# An antibody Fv against bacterial ferredoxin

The antibody covered a ferredoxin surface made up of an arginine-bearing loop near the N terminus, a largely nonpolar patch and a stretch of mixed charge near the C terminus.

Target sequence: MAGGGSVSAPSTEANGKRGPRGTVVIDAERCKGCELCIPACPPEVLRMSSNRNASGYLLPELLEGCTGCGACLMVCPDFCFEVYRFDPKAAEGA

Starting Fv: VH: QVQLQESGAGLVKPSETLSLTCGVAGGSISSYFWSWIRQPPGKGLEWIGEINHSGSTNYNPSLKSRVTISVDTSKSQFSLKLSSVTAADTAVYYCARDRDGYYYDWSFAYWGQGTLVTVSS VL: DIQMTQSPSILSASVGDRVTITCRASQSVFRALAWYQQKPGKAPTLVIYDASYLQSGVPSRFSGTESGTEFTLTISSLQPDDFATYYCQQDLIEPFTFGQGTKLEIK

All structures were modelled, and every effect came from comparing predicted interfaces, without any measurement. Numbering is sequential along each chain and follows no antibody scheme. Antibody residues are marked heavy-chain or light-chain, and all others belong to the target.

## The heavy chain and the N-terminal loop

Trial 1 changed heavy-chain histidine 53 to tyrosine and heavy-chain aspartate 100 to serine. The histidine had grazed Glu13, and the aspartate had rested against Ala91. Predicted binding was essentially unchanged, so the starting design remained the baseline. The tyrosine hydrogen-bonded to the Glu13 backbone, but the serine hardly reached Ala91 and two polar contacts to Glu92 disappeared, possibly cancelling the gain.

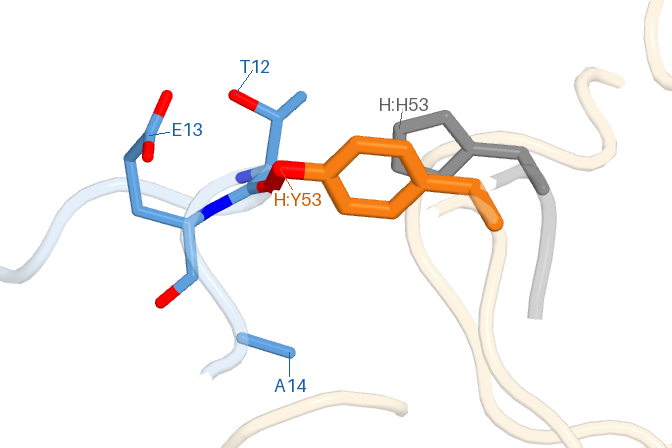
Heavy-chain histidine 53 (gray) to tyrosine (orange), with target Thr12, Glu13 and Ala14 in blue. Only one of the repeated predictions is pictured each time, with dashes for its possible hydrogen bonds; the description keeps to bonds found in a majority of the models.

Trial 2 paired heavy-chain serine 56 to aspartate with light-chain phenylalanine 96 to aspartate. The original residues had touched Gly16 and Arg18, respectively. The variant underperformed the baseline in silico. It could not be placed reliably on the target, leaving no contacts to explain the result.

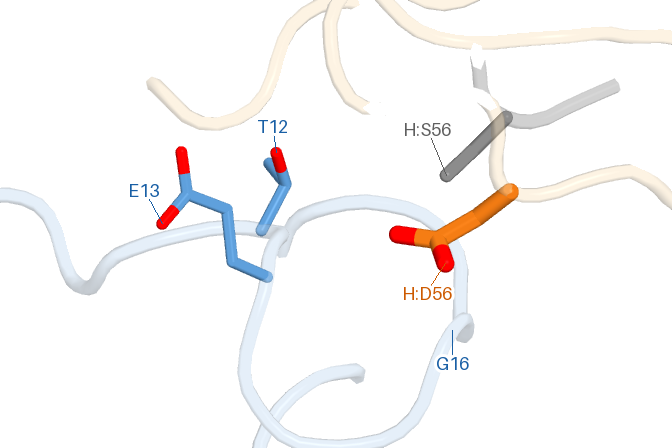
Heavy-chain serine 56 to aspartate, with target Thr12, Glu13 and Gly16.

Trial 3 converted heavy-chain aspartate 98 to tyrosine and heavy-chain tyrosine 103 to valine. The former had made a salt bridge with Arg18, while the latter lay against Ala9 and Pro20. Predicted binding was reduced. No dependable pose emerged, though removing a charge partner of Arg18 may have contributed.

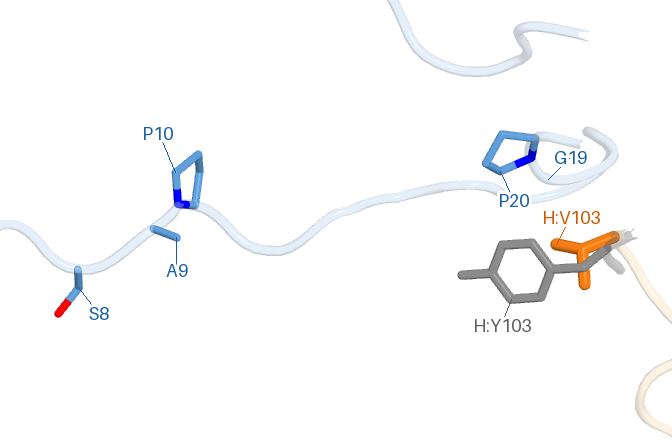
Heavy-chain tyrosine 103 to valine, with target Ala9, Gly19 and Pro20.

Trial 4 combined heavy-chain arginine 99 to tryptophan with light-chain alanine 32 to phenylalanine. The arginine had formed a salt bridge with Glu92 and a hydrogen bond to the Pro88 backbone, and the alanine had just reached Arg21. This design outperformed the baseline in silico and replaced it.

In a shifted pose, the tryptophan lay against Arg18 and Arg21 and hydrogen-bonded to Arg18 through its backbone. The phenylalanine met Arg21, Thr67, Cys69 and Arg85. Aromatic faces suit the flat charged groups of arginines, which probably outweighed contacts lost at Gly16, Arg18 and Gly19, although neither substitution was tested alone.

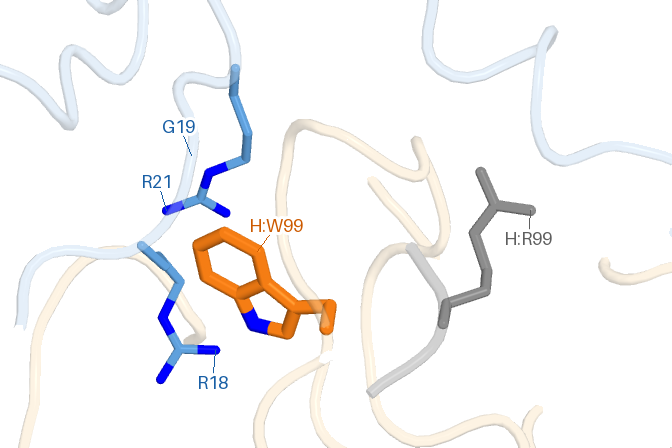
Heavy-chain arginine 99 to tryptophan, with target Arg18, Gly19 and Arg21 and the old binder superposed on the new pose.

## The light chain and the patch around Cys69

Trial 5 changed light-chain phenylalanine 30 to valine and light-chain leucine 92 to threonine. The ring had covered Cys69 and Ala71. The leucine had touched Pro42 and Thr67, with its backbone hydrogen-bonded to Arg21. Predicted binding was greatly reduced. The pose was uncertain, but two smaller side chains plausibly covered too little of this patch.

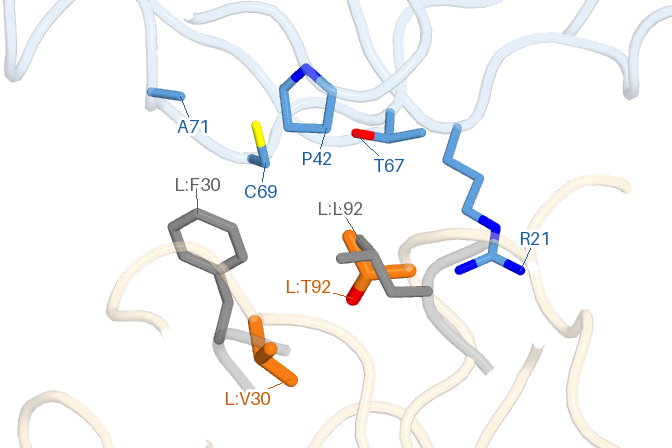
Light-chain leucine 92 to threonine and phenylalanine 30 to valine, with target Pro42, Thr67, Cys69 and Ala71.

In trial 6, light-chain phenylalanine 30 to methionine replaced the same ring, alongside light-chain serine 56 to histidine at a position lacking consistent target contact. The pair underperformed markedly in silico and gave no reliable pose. A flexible methionine may have been a poor substitute for a flat ring, though the histidine could also have mattered.

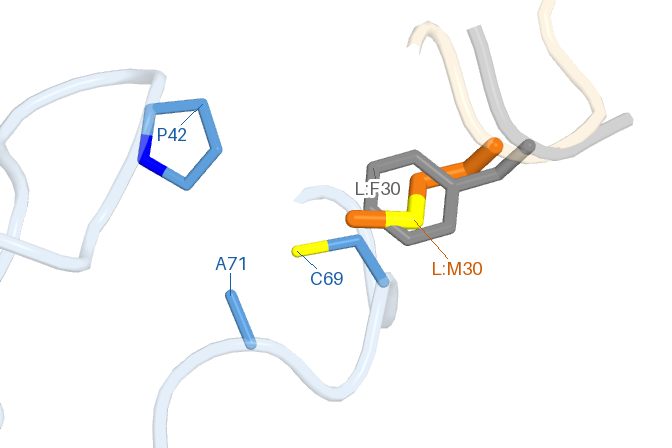
Light-chain phenylalanine 30 to methionine, with target Pro42, Cys69 and Ala71.

Trial 7 introduced heavy-chain tyrosine 104 to phenylalanine and light-chain leucine 92 to isoleucine. The tyrosine had contacted Ala90, and the leucine Arg21, Pro42 and Thr67. Predicted binding was reduced. The phenylalanine only brushed Glu92, and the isoleucine kept Pro42 alone, suggesting that branching near the backbone fitted poorly there.

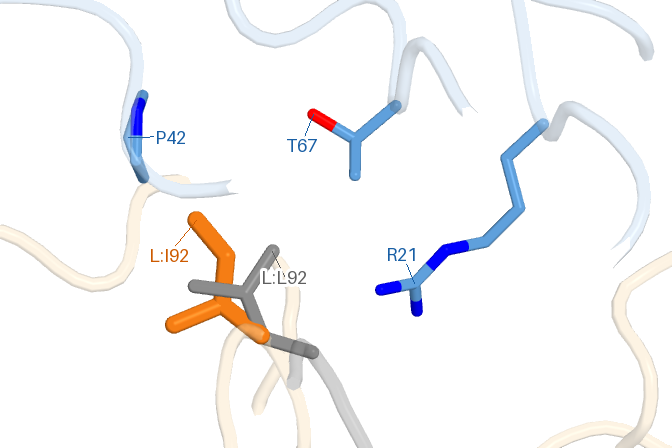
Light-chain leucine 92 to isoleucine, with target Arg21, Pro42 and Thr67.

Trial 8 took light-chain aspartate 91 to tyrosine and light-chain leucine 92 to asparagine. Both backbones had hydrogen-bonded to Arg21, and the aspartate had added a salt bridge. A large reduction in predicted binding followed. Without a trustworthy pose, lost charge pairing and nonpolar packing remained only likely causes.

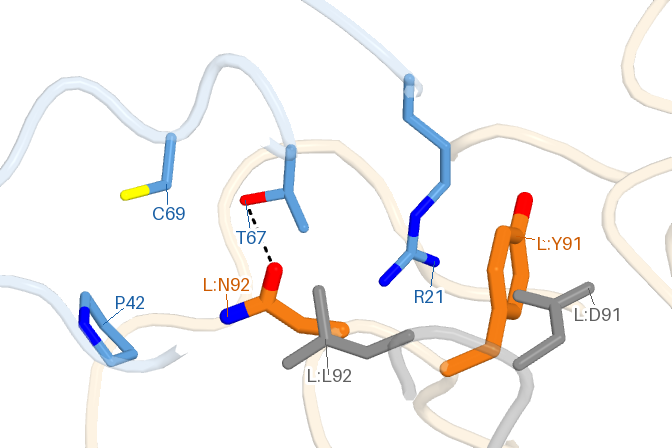
Light-chain leucine 92 to asparagine and aspartate 91 to tyrosine, with target Arg21, Pro42 and Thr67.

## Arg85 and the C-terminal stretch

Trial 9 changed light-chain arginine 31 to tyrosine and light-chain aspartate 50 to tryptophan. The arginine had sat against the similarly charged Arg85, while the aspartate had formed a salt bridge with Arg85 and touched Pro88. The design underperformed in silico. The tyrosine hydrogen-bonded to the Thr67 and Gly68 backbones, and the tryptophan met Arg21, Arg85 and Pro88. These contacts apparently could not make up for the missing salt bridge.

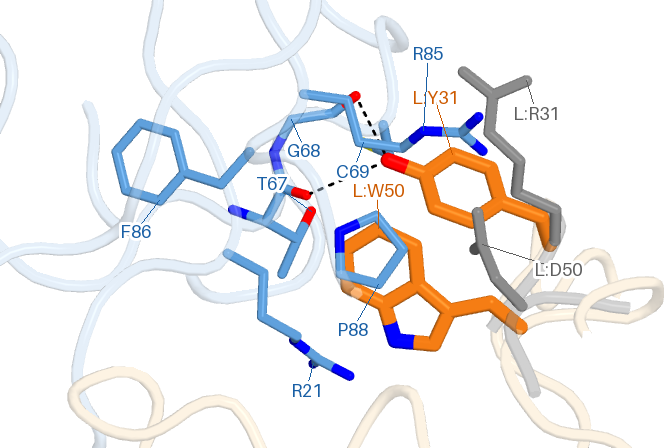
Light-chain aspartate 50 to tryptophan and arginine 31 to tyrosine, with target Thr67, Gly68, Arg85 and Pro88.

Trial 10 joined heavy-chain tyrosine 104 to threonine with light-chain glutamine 55 to lysine. The tyrosine had rested on Ala90, and the glutamine had no lasting target contact. Predicted binding was improved, and both substitutions entered the baseline. The threonine scarcely touched Ala91, but the lysine formed a salt bridge with Glu92, which also gained hydrogen bonds to light-chain Tyr49 and the light-chain Ser56 backbone. This network was a plausible cause, though the two contributions were not separated.

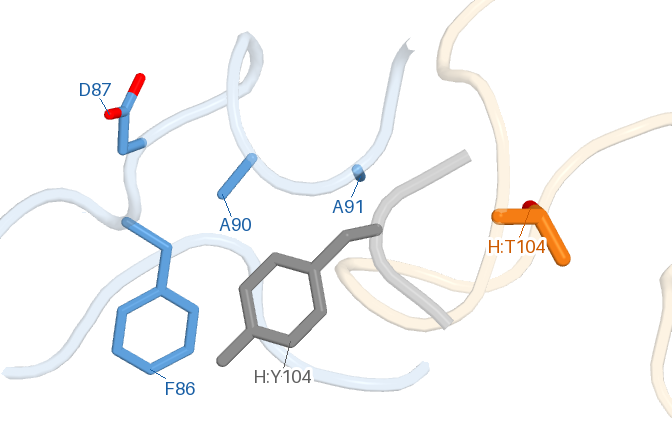
Heavy-chain tyrosine 104 to threonine, with target Phe86, Asp87, Ala90 and Ala91.

Trial 11 converted heavy-chain aspartate 105 to asparagine and light-chain phenylalanine 32 to aspartate. The first had skimmed Ala91 and Glu92, and the second had covered Arg21, Thr67 and Cys69. In silico, the variant underperformed by a wide margin. The asparagine touched Glu92, and the new aspartate formed salt bridges with Arg21 and Arg85 but left Thr67 and Cys69 behind. Aromatic coverage seemed more valuable here than extra charge pairs.

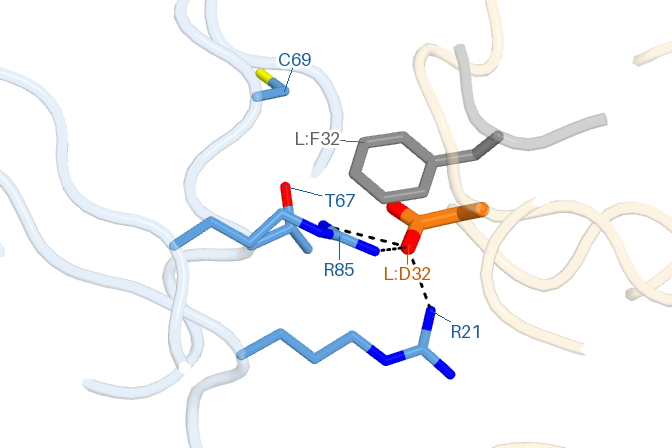
Light-chain phenylalanine 32 to aspartate, with target Arg21, Thr67, Cys69 and Arg85.

## Around Arg18 and Arg21

Trial 12 combined heavy-chain aspartate 100 to tyrosine with light-chain phenylalanine 30 to valine. In the baseline, the aspartate hydrogen-bonded to the Gly19 backbone and the phenylalanine spanned Cys69, Ala71 and Met74. Predicted binding was sharply reduced. The tyrosine contacted Thr12, Arg18 and Gly19, but the valine retained only Cys69. As in trials 5 and 6, losing the light-chain ring was a likely cause.

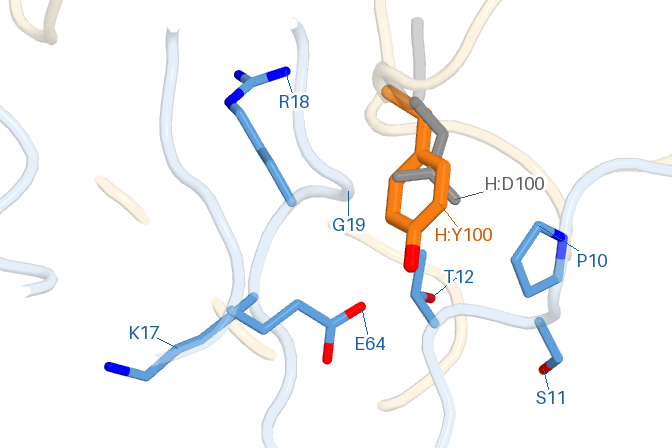
Heavy-chain aspartate 100 to tyrosine, with target Thr12, Arg18 and Gly19.

Trial 13 changed heavy-chain glutamate 50 to serine and heavy-chain serine 56 to glutamine. The glutamate had made a salt bridge with Arg18, and the serine had grazed Gly16. The variant outperformed in silico and became the baseline. The new serine hydrogen-bonded to Arg18, and the longer glutamine to the Gly16 backbone. Arg18 still had two acidic partners, heavy-chain Asp98 and light-chain Glu94, so a third may have been dispensable.

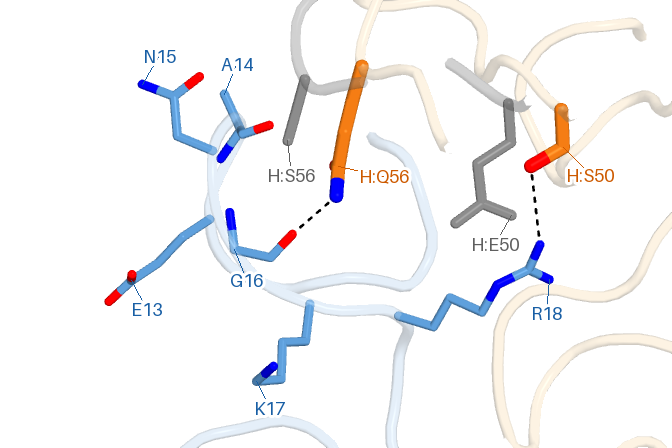
Heavy-chain serine 56 to glutamine and glutamate 50 to serine, with target Gly16, Lys17 and Arg18.

Trial 14 took heavy-chain aspartate 98 to proline and heavy-chain tryptophan 99 to glycine. These had supplied a salt bridge to Arg18 and packing against Arg18 and Arg21, respectively. Predicted binding was greatly reduced. Neither replacement kept a stable target contact, the pose moved, and hydrogen bonds to Arg18, Gly19 and Pro20 vanished. The original pair had probably anchored the antibody on this loop.

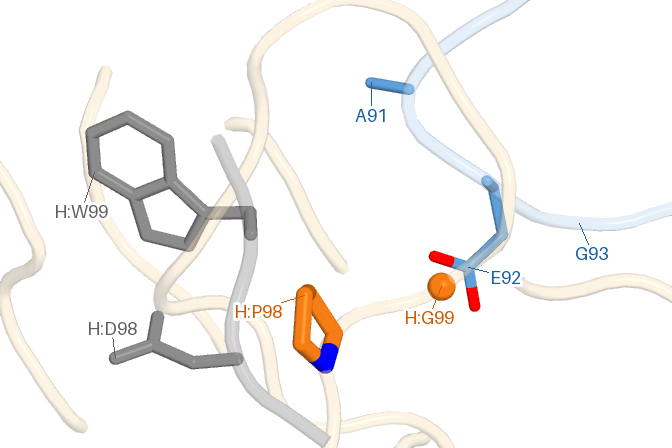
Heavy-chain tryptophan 99 to glycine and aspartate 98 to proline, with target Ala91, Glu92 and Gly93 and the old binder superposed on the new pose.

Trial 15 introduced light-chain aspartate 91 to glycine and light-chain leucine 92 to tyrosine. The aspartate had paired with Arg21, and the leucine had lain against Pro42 and Thr67. The design underperformed in silico. Both backbone hydrogen bonds to Arg21 survived, and the tyrosine kept the leucine's partners. Lost salt bridges were the likelier cause: one to Arg21, and others elsewhere to Arg85 and Glu92.

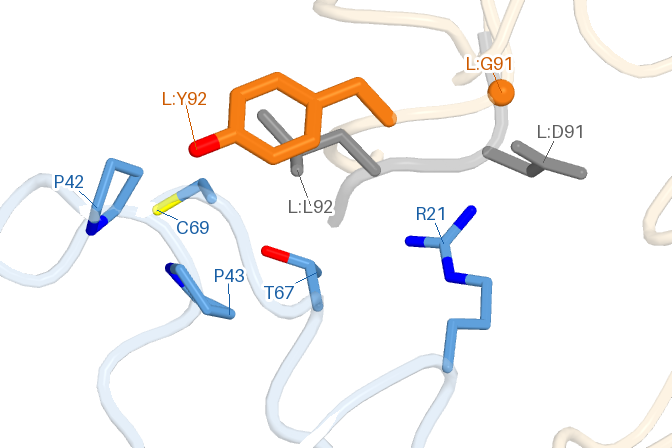
Light-chain leucine 92 to tyrosine and aspartate 91 to glycine, with target Arg21, Pro42 and Thr67.

Trial 16 changed heavy-chain tryptophan 99 to tyrosine and light-chain phenylalanine 96 to isoleucine. Both had touched Arg18, and the tryptophan also Arg21. Predicted binding was strongly reduced. The replacements met the same arginines, but the pose shifted and hydrogen bonds to Arg18, Gly19 and Pro20 were lost. The larger side chains may have held the loop in position for those bonds.

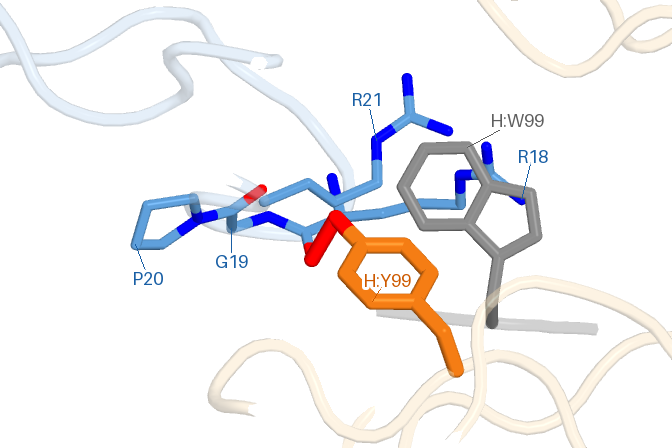
Heavy-chain tryptophan 99 to tyrosine, with target Arg18, Gly19, Pro20 and Arg21.

## The whole interface

The best design came from trial 13 and carried the substitutions of trials 4, 10 and 13. It far outperformed the starting Fv in silico, and its interface was predicted with moderate confidence.

Final Fv: VH: QVQLQESGAGLVKPSETLSLTCGVAGGSISSYFWSWIRQPPGKGLEWIGSINHSGQTNYNPSLKSRVTISVDTSKSQFSLKLSSVTAADTAVYYCARDWDGYYTDWSFAYWGQGTLVTVSS VL: DIQMTQSPSILSASVGDRVTITCRASQSVFRFLAWYQQKPGKAPTLVIYDASYLKSGVPSRFSGTESGTEFTLTISSLQPDDFATYYCQQDLIEPFTFGQGTKLEIK

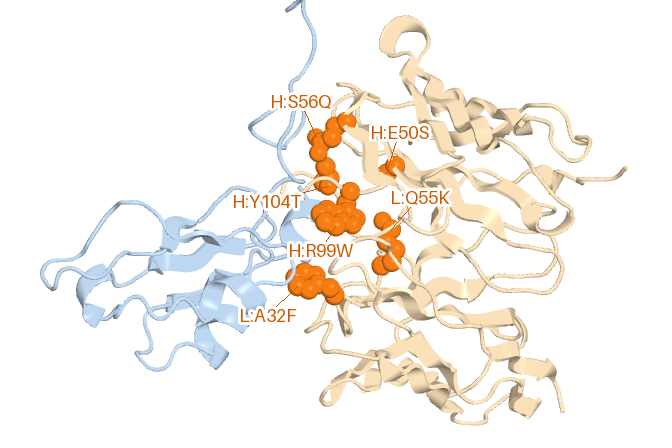
The final complex, with the target pale blue, the binder pale orange and side chains differing from the start as orange spheres.

Because substitutions came in pairs, preferences at single positions remained inferences. The predictions favored surrounding Arg18 and Arg21 with both rings and acids: heavy-chain Trp99 and light-chain Phe32 and Phe96 for packing, and heavy-chain Asp98 and light-chain Asp91 and Glu94 for salt bridges. Neutral hydrogen bonding from heavy-chain Ser50 and Gln56 also suited this loop. Light-chain Phe30 and Leu92 provided nonpolar cover around Cys69 and Pro42, while light-chain Asp50 and Lys55 complemented the charges of target Arg85 and Glu92.

The predictions argued against shrinking these rings, trading them for charge, replacing light-chain Leu92, or removing the aspartates at heavy-chain 98 and light-chain 50 and 91, even when new contacts appeared in return.